# Substitutions in a minibinder against the molecular chaperone DnaJ

Target, DnaJ (possibly a single domain): MAYFSQEMKKAIAPKIKEICKKYDVKASLGVRHHSEVVLNIASGAIDFIANANEVMKNDPYAAADAREVKHNINVNQYHYEKHFSDKALDFLKEVLTVLNTGNYDKSDIQTDYFNVGFYVDVNIGKWDKPYVVTKK

Starting binder: MSAEDRAELREFLETLRADGRYLSREVRRYILRKLRRKYEDGLPLAPFLSLNIYTIRRTARRARQ

All structures and outcomes here are computed predictions, and none has been measured.

1. Carrying R to N at position 62, the binder is predicted to bind more weakly than the starting design, our first baseline. R62, in helix 3, rests against target Y61. The variant cannot be placed reliably, so blaming the loss of that packing is only an inference.

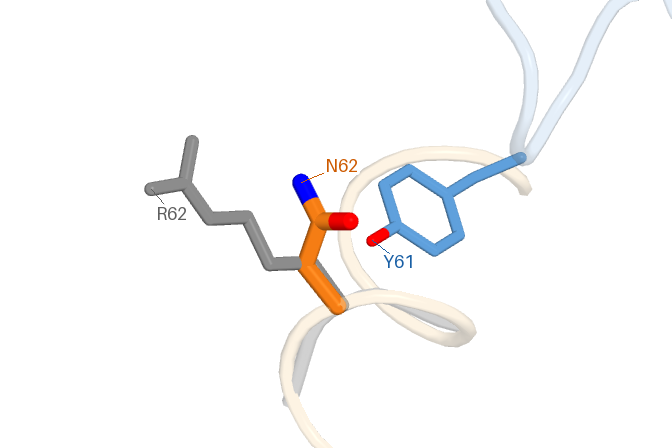
R to N at position 62 beside target Y61, with the old side chain gray, the new one orange and the target blue. Dashes in these pictures mark polar contacts in a single prediction; the discussion ignores those that don't recur across predictions.

2. With Y to K at position 54, predicted affinity falls. From helix 3, Y54 touches target M56, A62, D65, A66 and H83 and hydrogen-bonds to D59. The variant's position is uncertain, but a flexible, charged chain probably cannot replace that broad ring and its hydroxyl.

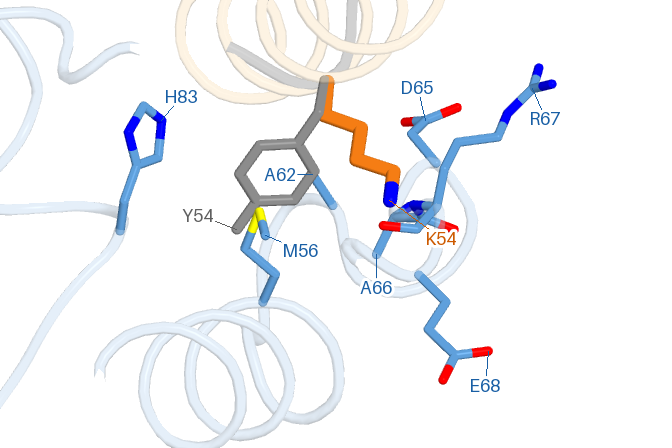
Y to K at position 54, overlaid on the earlier pose, among target residues including M56, A62, A66 and H83.

3. The binder with K to L at position 38 should bind about as avidly as the baseline. K38, in helix 2, lies against target N74, which leucine only grazes. That contact seems to matter little, and lysine stays.

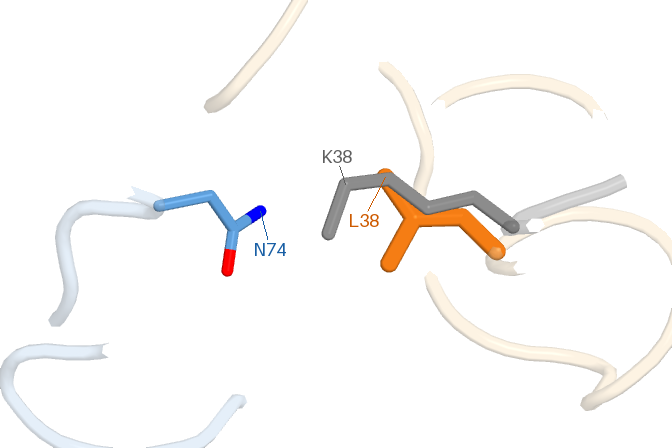
K to L at position 38, beside target N74.

4. What R to N at position 57 does to predicted binding is weaken it. R57, in helix 3, forms a salt bridge with target D65. No dependable pose emerges for the variant, but a neutral asparagine cannot keep that charge pair, which is the likely cost.

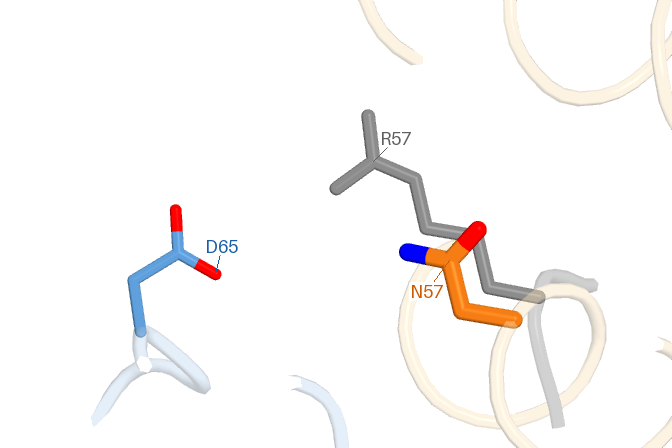
R to N at position 57, beside target D65.

5. Carrying R to S at position 58, the binder forms a stronger modelled interaction and becomes the baseline. In helix 3, R58 pairs with target D59 and contacts Y61 and A62, but also presses against the positive K82. Serine hydrogen-bonds to D59, while binder R62 takes over the salt bridge. Relief of crowding or repulsion may explain the gain, although R62 now approaches K82 itself.

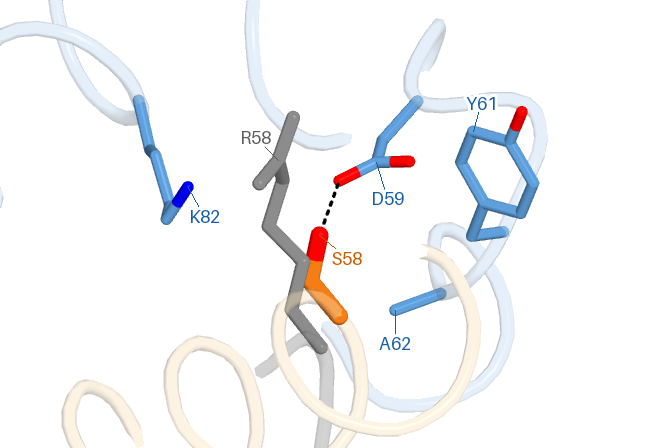
R to S at position 58, with target D59, Y61, A62 and K82.

6. With R to W at position 37, predicted affinity drops sharply. R37, in helix 2, makes a salt bridge to target E36, close to target R32. Tryptophan instead lies against target H33 and E36, and its bulky ring probably suits this charged patch poorly.

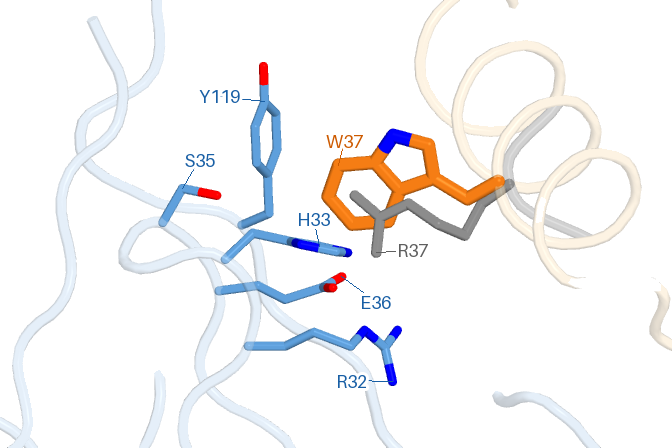
R to W at position 37, with target R32, H33, S35, E36 and Y119.

7. The binder with R to I at position 25 should hold the target about as well as the baseline. This helix 2 position trades a salt bridge to target D112 and contact with F114 for packing against target D108 and I109. The exchange appears even and is not kept.

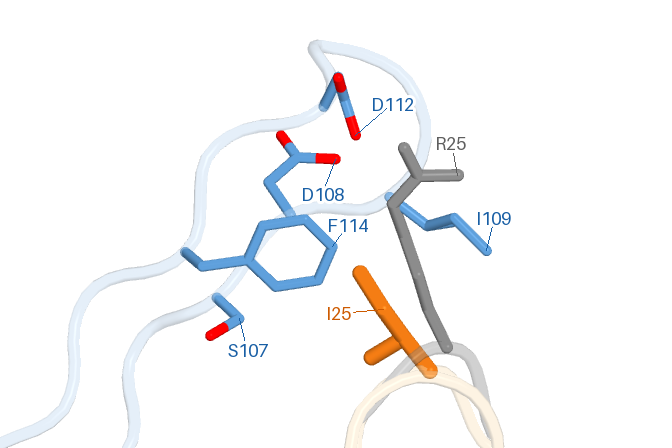
R to I at position 25, with target S107, D108, I109, D112 and F114.

8. Substituting K to Q at position 34 weakens computed binding. From helix 2, K34 bridges the target's acidic E36 and D121, whereas glutamine hardly reaches them. Binder R57 and S58 also lose their bonds to target D65 and D59. The acidic pair seems to need a positive partner.

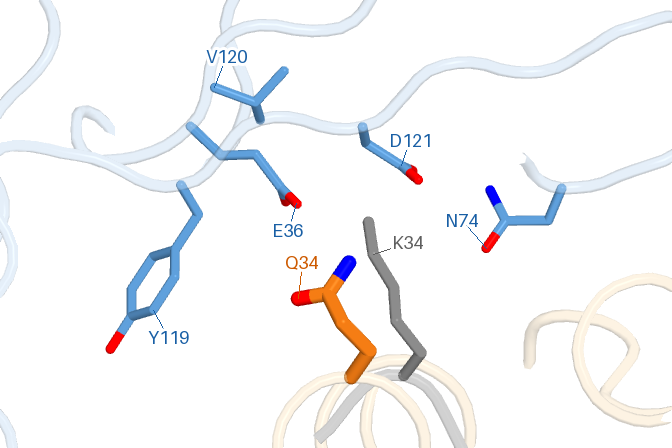
K to Q at position 34, with target E36, N74, Y119, V120 and D121.

9. Carrying E to D at position 26, the binder is expected to bind more weakly. E26, in helix 2, sits near the like-charged target D105, and the shorter aspartate just brushes target K106 and S107. These contacts do not explain the loss.

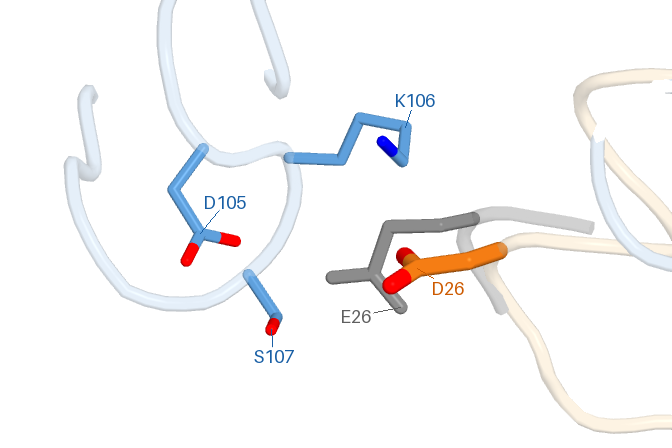
E to D at position 26, with target D105, K106 and S107.

10. With L to S at position 51, predicted affinity falls far below the baseline. L51, in helix 3, nestles against target M56 and H83. The variant has no trustworthy placement, which suggests that small, polar serine removes a hydrophobic anchor.

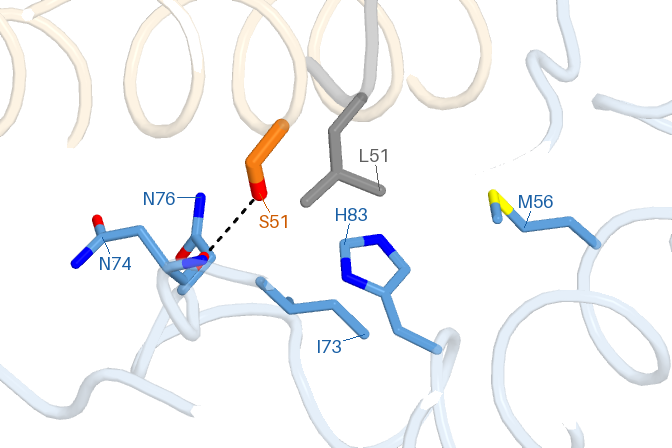
L to S at position 51, with target M56, I73, N74, N76 and H83.

11. The binder with L to E at position 43 should bind far more avidly, and it becomes the baseline. The loop leucine has no consistent partner, whereas glutamate settles against target W127. Its methylenes may cover the ring while its charge stays solvated, though this hardly accounts for so large a gain.

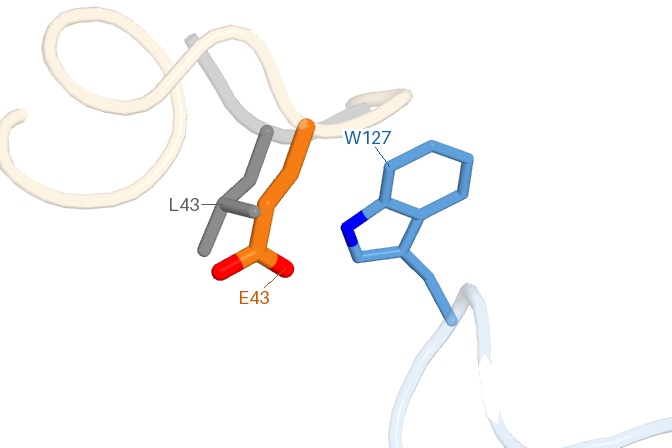
L to E at position 43, beside target W127.

12. Substituting E to F at position 8 leaves predicted binding about as it is. E8, in helix 1, forms a salt bridge with target R67, and phenylalanine leans on the same arginine. A ring against that cation may compensate for the lost charge pair. Glutamate stays.

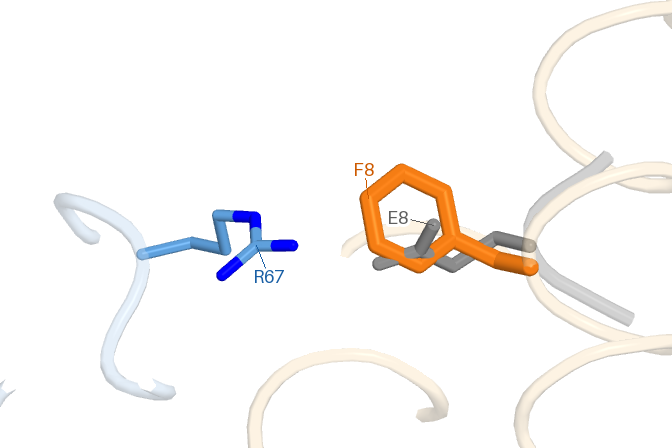
E to F at position 8, beside target R67.

13. Carrying E to R at position 43, the binder forms a much weaker modelled interaction. Glutamate's packing against target W127 disappears, and arginine finds no lasting replacement. Since leucine also fares poorly, the loop seems to benefit from glutamate's fit or negative charge, beyond mere polarity.

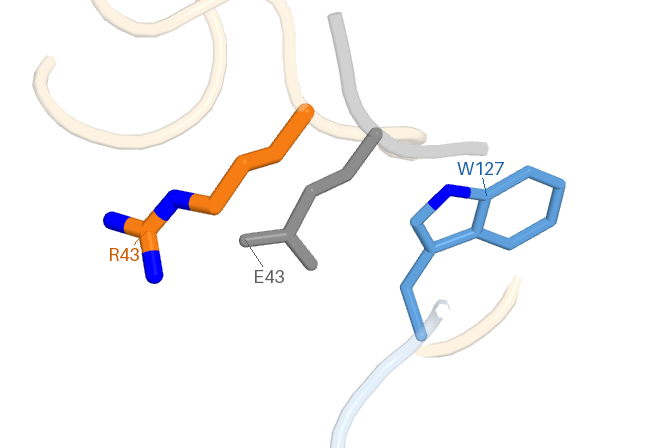
E to R at position 43, beside target W127.

14. With S to A at position 50, predicted affinity is essentially retained. Either side chain in helix 3 sits against target R67, so the hydroxyl looks dispensable. The baseline keeps serine.

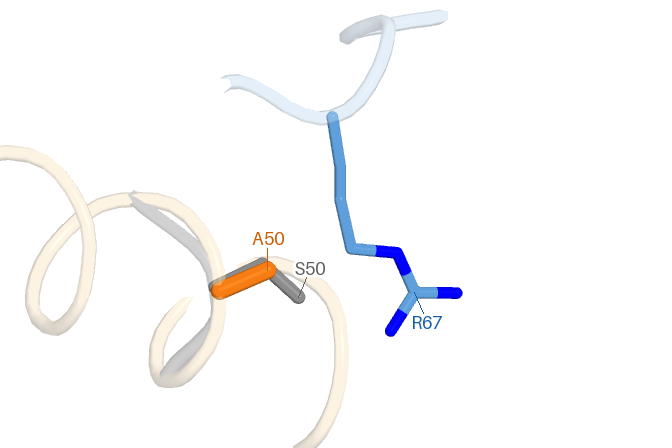
S to A at position 50, beside target R67.

15. The binder with T to S at position 59 should bind about as avidly as the baseline. Both residues only skim target H79 and K82 from helix 3, so the methyl group presumably adds little. Threonine remains.

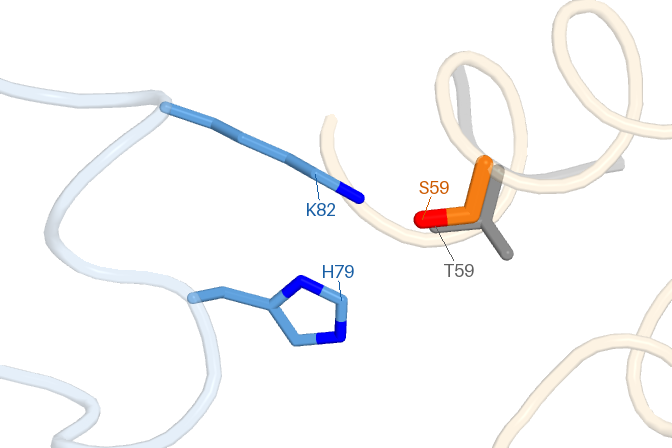
T to S at position 59, with target H79 and K82.

16. What R to Q at position 37 does to predicted binding is strengthen it, giving a new baseline. Arginine pairs with target E36 and D121 but lies against the positive R32. Glutamine hydrogen-bonds to E36, plausibly avoiding both that repulsion and tryptophan's bulk. Binder R29 also gains bonds to target Y78, D105 and S107, which may contribute.

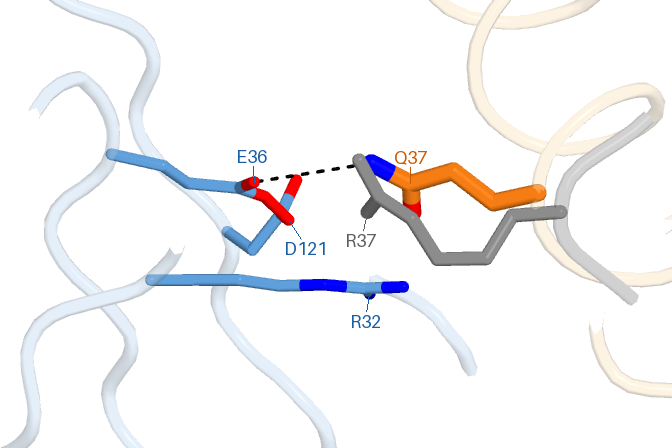
R to Q at position 37, with target R32, E36 and D121.

17. Carrying I to Y at position 53, the binder is predicted to bind more weakly. I53, in helix 3, scarcely meets target R67, while tyrosine lies against both D65 and R67. The contacts offer no clear reason why this added packing fares worse.

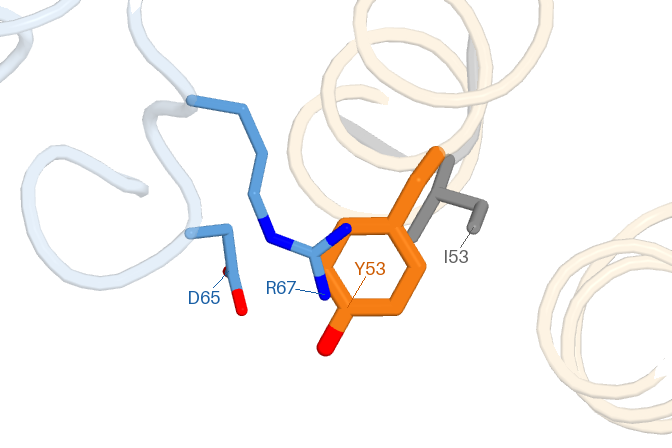
I to Y at position 53, with target D65 and R67.

18. With I to E at position 31, computed affinity diminishes. In helix 2, glutamate turns a glancing contact with target N76 into a hydrogen bond, but binder R29 loses its bonds to target Y78, D105 and S107. That loss, or the cost of desolvating a carboxylate, may outweigh the new bond.

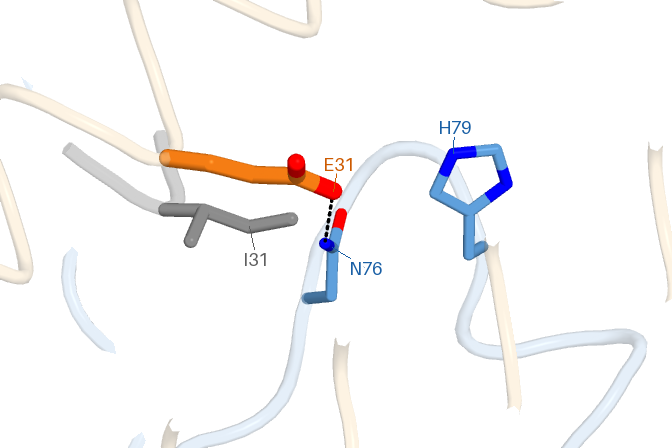
I to E at position 31, with target N76 and H79.

19. The binder with S to L at position 58 should bind less avidly. Leucine contacts target A62 and K82 but gives up serine's hydrogen bond to D59, and binder Y54 loses its own bond there. Taken with arginine, this suggests that a small polar residue fits best.

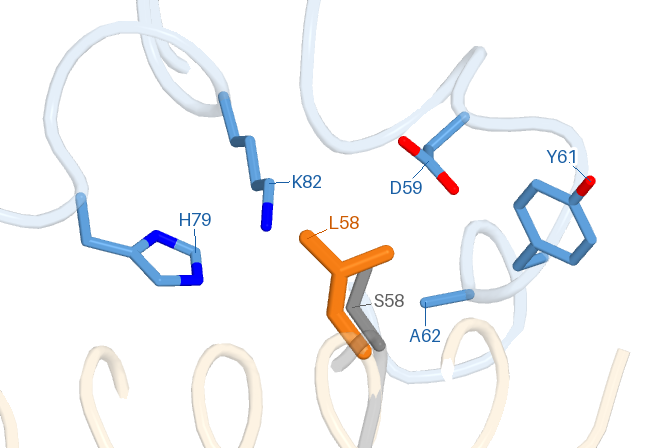
S to L at position 58, with target D59, Y61, A62, H79 and K82.

The best design is variant 16, which combines R to S at position 58, L to E at position 43 and R to Q at position 37. It is predicted to bind far better than the start, with a confidently modelled interface.

Final binder: MSAEDRAELREFLETLRADGRYLSREVRRYILRKLRQKYEDGEPLAPFLSLNIYTIRSTARRARQ

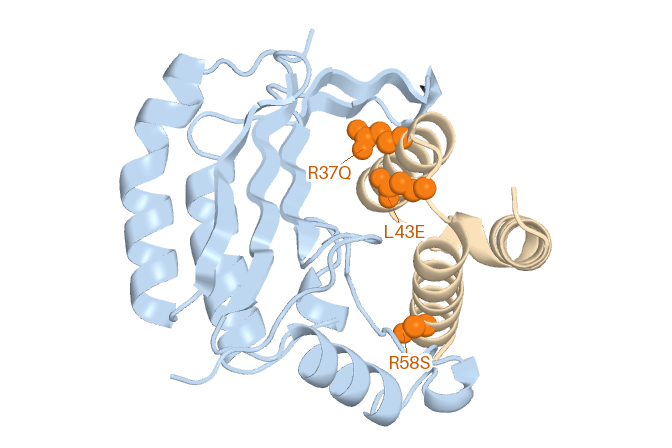
The final complex, with the target pale blue, the binder pale orange and the side chains that differ from the start as orange spheres.

Against this target, the predictions favor a helix 3 with hydrophobic L51 on target M56 and H83, aromatic Y54 bonded to target D59, and positive R57 opposite target D65. They also prefer small, polar S58 beside D59 and a long R62 reaching target Y61. In helix 2, they favor positive K34 near target D121 and neutral Q37 at target E36, along with E26 and I31, whose roles are less clear. In the binder's loop, they strongly favor E43 against target W127.

Binder positions 8, 25, 38, 50 and 59 tolerate the one substitution tried at each. The predictions argue most strongly against serine at 51, tryptophan at 37, and arginine or leucine at 43. They also discourage removing the positive charge at 34, 57 or 62, and adding contacts for their own sake, since both new packing at 53 and a new hydrogen bond at 31 come with weaker predicted binding.